A tryptophan ends the chain of this target, a cyclin from Euryarchaeota, and the starting nanobody gathers several side chains around it. All structures and binding effects here come from computation, not experiment.

Target: MAADRLDLGNEARSRARDIFLSTVPDEARSKRATLAASLYVGALVAGEQQSQGTVADAVGVSRLSVQQRWKEQLEAAGLEPPDW

Starting nanobody: QVQLVESGGGLVQPGGSLRLSCAASGFTDNLYVLGWFRQDPGKEREFVAALEILLGVTAYADSVKGRFTISRDNAKNTLYLQMNNPKPEDTAVYYCARGPRNLRPDDPEEYDYWGQGTQVTVSS

Co-folded model of the target and the binder:
């Protein structure tokens, strides 16, 4: 399990799961990339940030797959930067 | 239990520097804002700076832009205010505060936790 390989706590896992389930695509390759981006954002929110490369390796996708999707996952969670 | 404890205040000469610290604890996630405010006796609290924790967005009062810098330790337990080139009008009690991500950073009523304050005195 990728969350186990990242040694993520319960808060990070819960946040990643909610983000993933709200955005899961039909295609298996896209599901894996969506999962990786969701884990990256969930860990960030929970204060357990992992590098994109570390998360990508744990899921079995490229770092670029995480980089290309993580802002979309952040938006899906309603966590866009404040407009200050 | 969110707790905020300021330290590092004291006497500083104009043109010098001083760094304030705020030890912050009791958080379960990164979905919040930390800020610095200051207050003279008998006056309202004045906004100094704010840092949004999740994504690192900052805001500064015009009176301190270019002189003060808000930052946080990467270990994520300490907020800092670096005060460069302080002026006598910067003399005040400085407070650390915490609030939700959707706050207006310069509105003290939107912050829900406050420290006890630390005195900064800039000699004239």

Numbering is sequential along each chain, not by an antibody scheme. Each candidate carries substitutions in the binder and is compared with the reference, the best design so far.

## Candidate 1

In N30Y+L103F+P105A, Asn30 of CDR1 starts out hydrogen-bonded to the target backbone at Leu44 and Val45. In CDR3, Leu103 grazes the target's Trp84 and Pro105 rests against it. Modeling suggests that the trio greatly loosens binding. No reliable pose emerges; tyrosine may be too bulky for the asparagine's place.

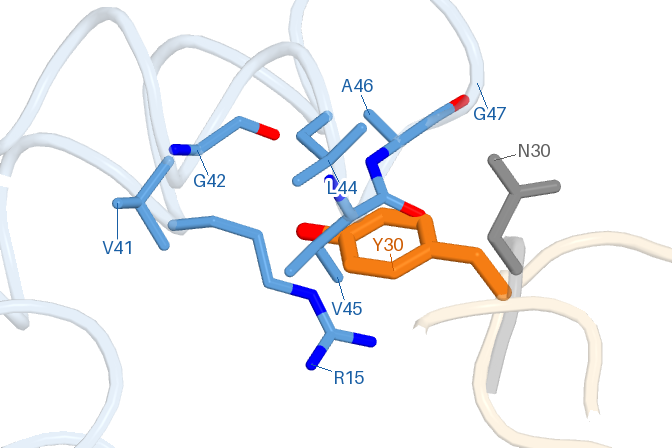
N30Y overlaid on the reference pose near target Leu44 and Val45, with the old side chain gray, the new orange and target residues blue. Each close-up shows one of several predicted models, with close polar atoms joined by dashes; the description keeps to bonds found in a majority of the models.

## Candidate 2

T28S+L54I+P105L alters Thr28, which brushes target Glu11 and Ala46; Leu54, nestled against Leu44, Val45 and Leu79; and Pro105, on Trp84. The predicted interface is far less stable, and its geometry is uncertain. Isoleucine branches closer to the backbone than leucine and may fit this hydrophobic patch poorly.

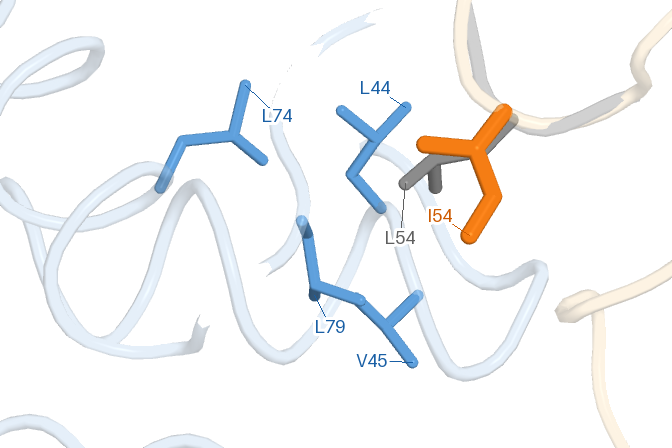
L54I overlaid on the reference pose, with target Leu44, Val45 and Leu79.

## Candidate 3

D29S+I53L+L55W replaces Asp29, which forms a salt bridge with target Arg15 and touches Val45, but lies near the like-charged Glu11. Ile53 has no steady partner, and Leu55 contacts Leu74 and Pro81. Predicted binding improves, making this the reference.

Trp55 spreads across target Lys71, Leu74, Glu75, Glu80, Pro81 and Pro82, and hydrogen-bonds to the Leu79 backbone. Its broad ring and donor NH probably explain much of the gain, though it is not tested alone. Ser29 gives up both salt bridge and repulsion, and Leu53 skims Leu44. Binder Thr28 and Asn74 gain hydrogen bonds to Gly47 and Gln49, respectively, while binder Arg101 lets go of Leu79.

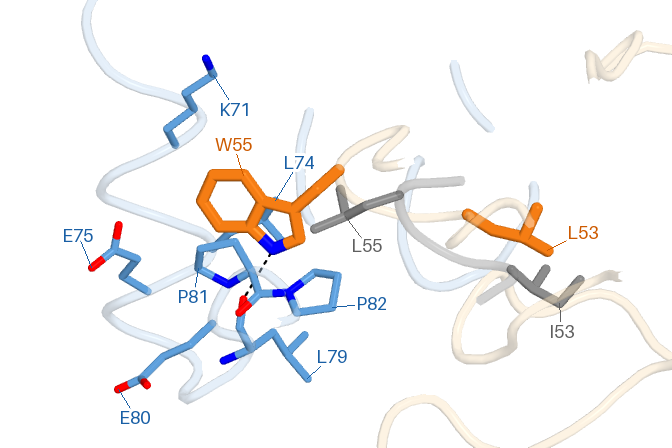
L55W and I53L, with target Lys71, Leu74, Leu79 and Pro81.

## Candidate 4

N30V+L54Y+P105Y changes Asn30, bonded to the target backbone; Leu54, whose patch now includes target Leu74; and Pro105, beside Trp84. The modeled binder appears to fall far short of the reference and finds no convincing placement. Valine cannot hydrogen-bond through its side chain, and the tyrosines may crowd their sites.

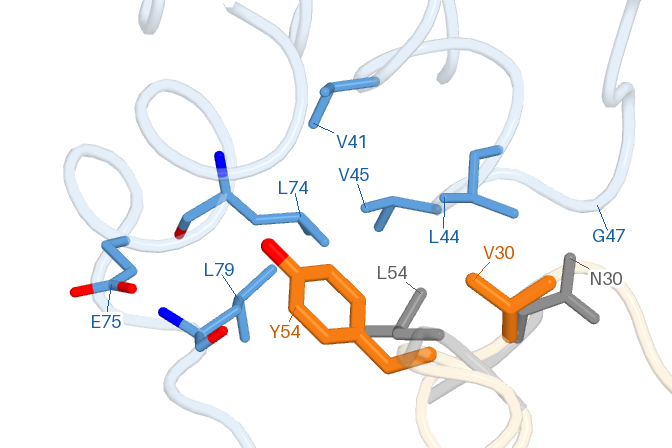
L54Y and N30V overlaid on the reference pose, with target Leu44, Val45 and Leu74.

## Candidate 5

E52D+L53I+L103I shortens Glu52, which lies against target Pro82 and Trp84, and swaps leucines that skim Leu44 and Trp84. The complex shows impaired binding in the prediction. Asp52 and Ile103 keep their partners, Ile53 has none, and the Thr28 bond to target Gly47 disappears, although Trp55 adds packing on Leu79. The shorter aspartate may offer the rings less surface.

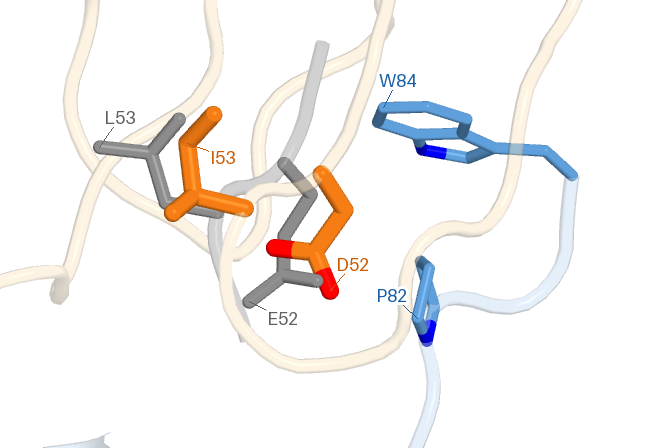
E52D and L53I, with target Pro82 and Trp84.

## Candidate 6

E52D+L53F+T58L again shortens Glu52, while enlarging Leu53 and Thr58, which lightly touch target Leu44 and Trp84, respectively. The modeled complex suggests much looser binding. Phe53 finds no steady partner and Leu58 remains marginal. Binder Val57 leaves Trp84, and the hydrogen bonds to target Gly47 and Gln49 vanish, losses that plausibly outweigh new Trp55 packing on Leu79.

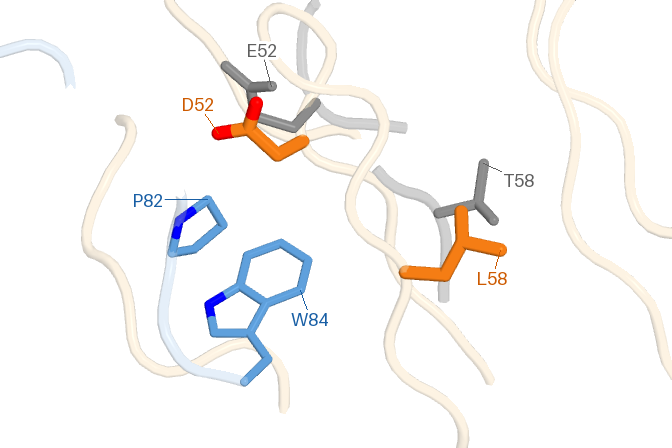
E52D and T58L, with target Pro82 and Trp84.

## Candidate 7

L31G+E52D+L103T trims Leu31, which sits against target Val45 and Leu79, along with Glu52 and Leu103 near Trp84. The computed interface is much less stable, with no trustworthy pose. Glycine removes a hydrophobic side chain and adds flexibility, either of which could unsettle CDR1.

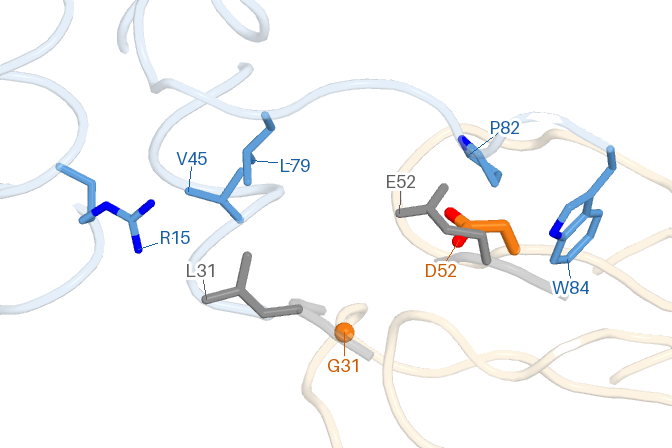
E52D and L31G, with target Val45, Leu79, Pro82 and Trp84.

## Candidate 8

E52W+L53W+P105H puts aromatic rings in place of Glu52 and Pro105, both against target Trp84, and Leu53, at the edge of Leu44. Predicted binding drops sharply, and the binder's position is unresolved. The space around Trp84 may be too tight for more rings.

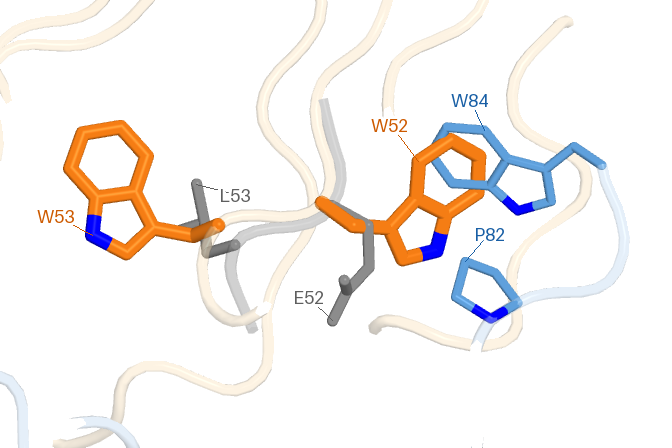
E52W and L53W overlaid on the reference pose, with target Pro82 and Trp84.

## Candidate 9

T28L+L51I+L53Y changes Thr28, whose backbone bonds to target Gly47, and leucines that brush Trp84 and Leu44. In the model, the binder appears to underperform the reference. Leu28 loses that bond and only grazes Ala46 and Gly47, while Ile51 stays peripheral. Tyr53 hydrogen-bonds to target Gln49, but such a bond may earn little when it must compete with water.

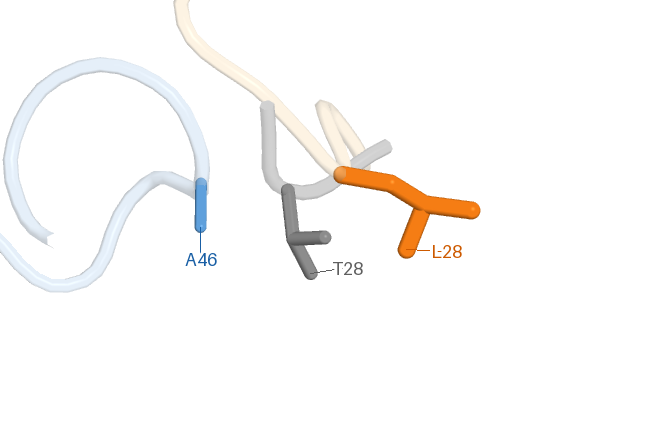
T28L, with target Ala46.

## Candidate 10

T28D+V57T+E110G involves Thr28, still bonded to target Gly47; Val57, against Pro82 and Trp84; and Glu110, which has no lasting target contact. The complex shows improved predicted binding and becomes the reference.

Thr57, similar in shape to valine, keeps the same partners. Asp28 loses the Gly47 bond and merely brushes Glu11 and Ala46, while Gly110 stays clear of the target. These contacts do not explain the gain, but they suggest the Gly47 bond is dispensable.

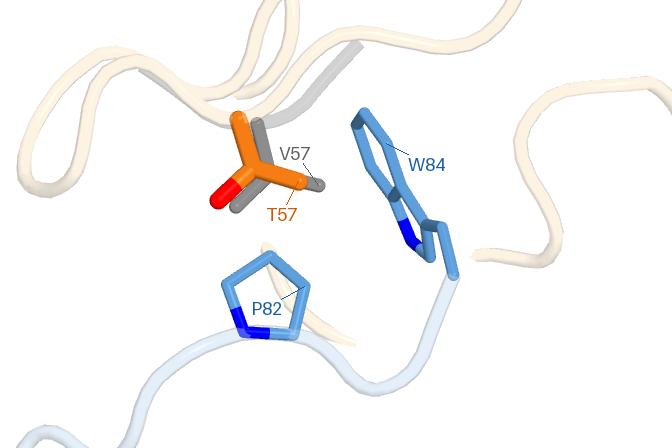
V57T, with target Pro82 and Trp84.

## Candidate 11

L53I+W55G+L103G removes the Trp55 ring from target Leu74, Pro81 and their neighbors, and alters the lightly engaged Leu53 and Leu103. Modeling suggests far looser binding and yields no dependable pose. The likeliest reason is that glycine supplies neither the ring's surface nor its hydrogen bond.

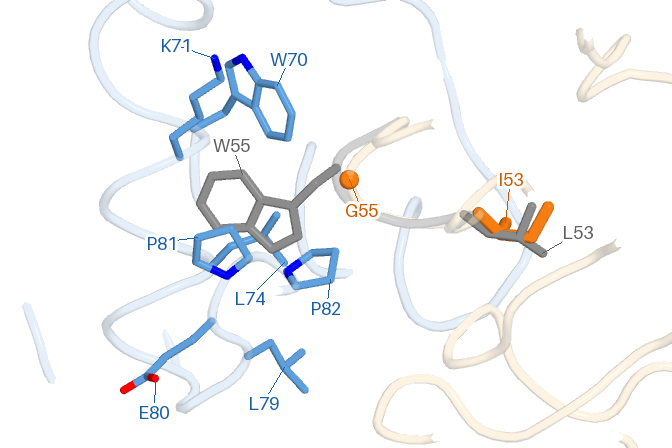
W55G and L53I overlaid on the reference pose, with target Leu74, Leu79 and Pro81.

## Candidate 12

N30V+L31V+V33A reworks CDR1, where Asn30 bonds to the target backbone, Leu31 meets Val45 and Leu79, and Val33 meets Trp84. The predicted interface is far less stable.

Val30 touches Leu44 without the hydrogen bonds, Val31 no longer reaches Leu79, and Ala33 stays on Trp84. Binder Leu54 and Asn74 also lose Val45 and Gln49, respectively. New CDR3 contacts with target Leu79 and Trp84 apparently cannot offset this thinner grip.

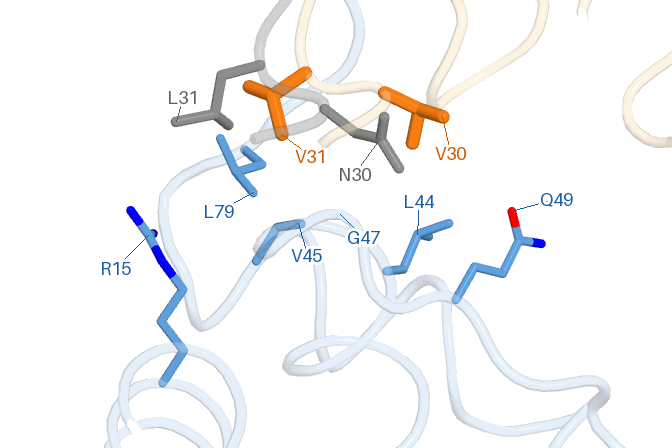
N30V and L31V, with target Leu44, Val45 and Leu79.

## Candidate 13

L51D+E52T+L54P reworks CDR2: Leu51 skims target Trp84, Glu52 rests on it, and Leu54 covers the patch around Leu44. Computed binding falls steeply, with no settled pose. Proline may distort the loop, and aspartate puts charge in a formerly hydrophobic position.

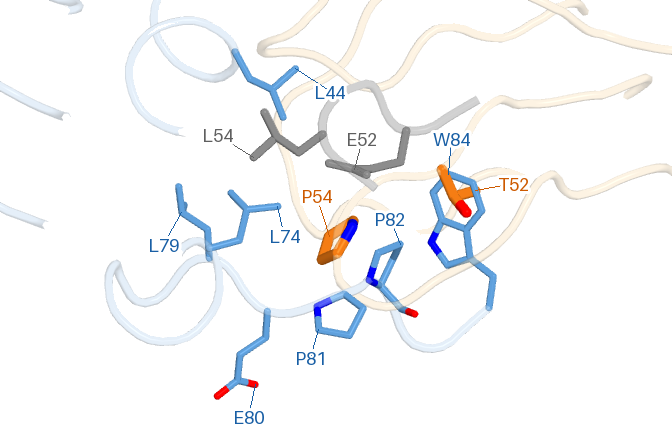
L54P and E52T overlaid on the reference pose, with target Leu44, Leu74 and Trp84.

## Candidate 14

V33T+A50L+E52Y changes Val33, Ala50 and Glu52, all in contact with target Trp84. The modeled binder appears to trail the reference badly and cannot be placed with confidence. Leucine and tyrosine may fill space the target's ring needs.

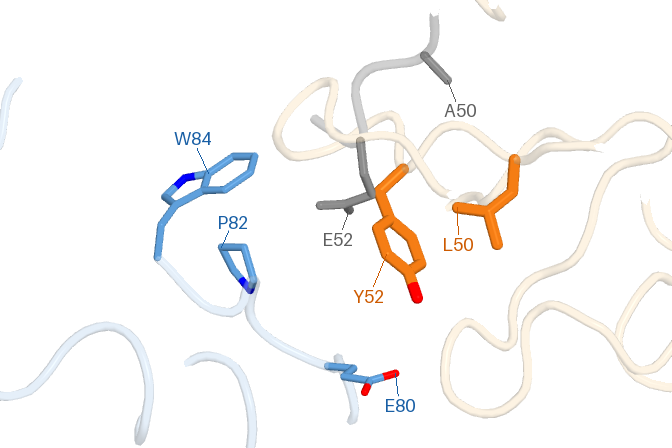
E52Y and A50L, with target Pro82 and Trp84.

## Candidate 15

L51I+A59T+L103D replaces Ala59, which abuts target Trp84, and leucines at that ring's margin. The complex shows severely impaired predicted binding, without a credible pose. Threonine's extra bulk or aspartate's charge could disturb the ring's surroundings.

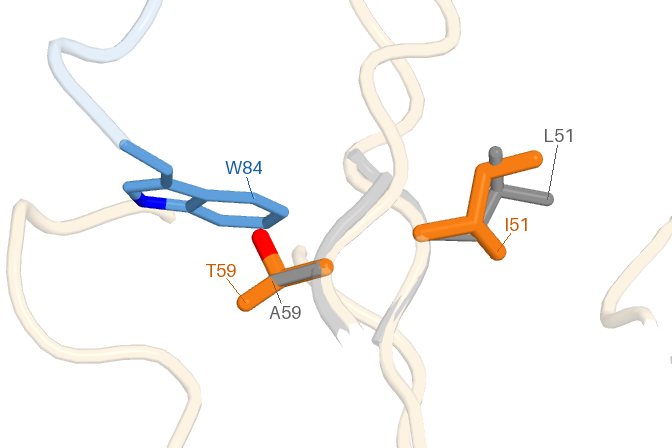
A59T and L51I overlaid on the reference pose, with target Trp84.

## Candidate 16

A59T+R101Y+L103P alters Ala59 and Leu103 near target Trp84, and Arg101, which hydrogen-bonds to the Glu80 backbone. Modeling suggests much looser binding, again with no clear pose. Tyrosine may fail to reproduce arginine's bond, and proline may bend CDR3, but A59T could also contribute.

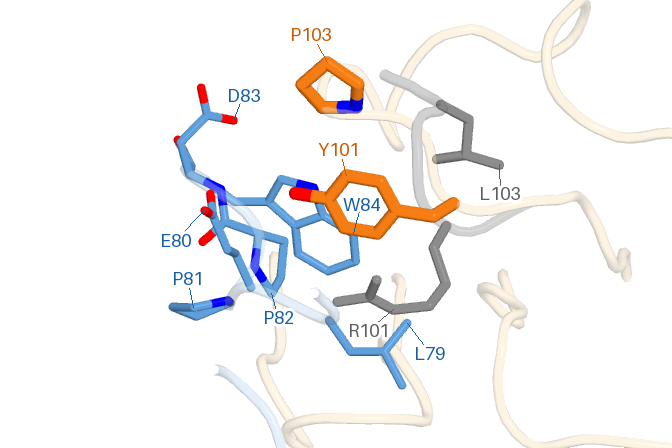
R101Y and L103P overlaid on the reference pose, with target Leu79, Glu80 and Trp84.

## What the target wants

The best design is candidate 10, carrying T28D+D29S+I53L+L55W+V57T+E110G. It is predicted to bind far better than the start, with moderate confidence in its interface.

Final nanobody: QVQLVESGGGLVQPGGSLRLSCAASGFDSNLYVLGWFRQDPGKEREFVAALELLWGTTAYADSVKGRFTISRDNAKNTLYLQMNNPKPEDTAVYYCARGPRNLRPDDPEGYDYWGQGTQVTVSS

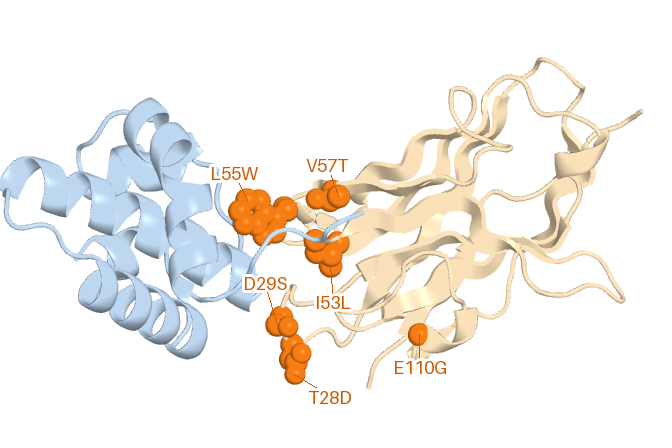
The final complex, with the target pale blue, the binder pale orange and side chains changed from the start as orange spheres.

Because substitutions come in groups, preferences at single positions are inferences. The predictions favor a large aromatic donor at binder position 55, covering target Leu74 and Pro81 and bonding to the Leu79 backbone. They favor leucines at 31 and 54 for the hydrophobic patch around target Val45 and Leu79, with Asn30 and Arg101 bonding to the target backbone and framework Asn74 to Gln49.

Around target Trp84, they favor the binder's compact Val33, Ala50, Thr57, Ala59 and Pro105, with Glu52 at full length. The changes to avoid, by these predictions, are adding bulk around that tryptophan, trimming the hydrophobic anchors, and giving up the hydrogen bonds of Asn30.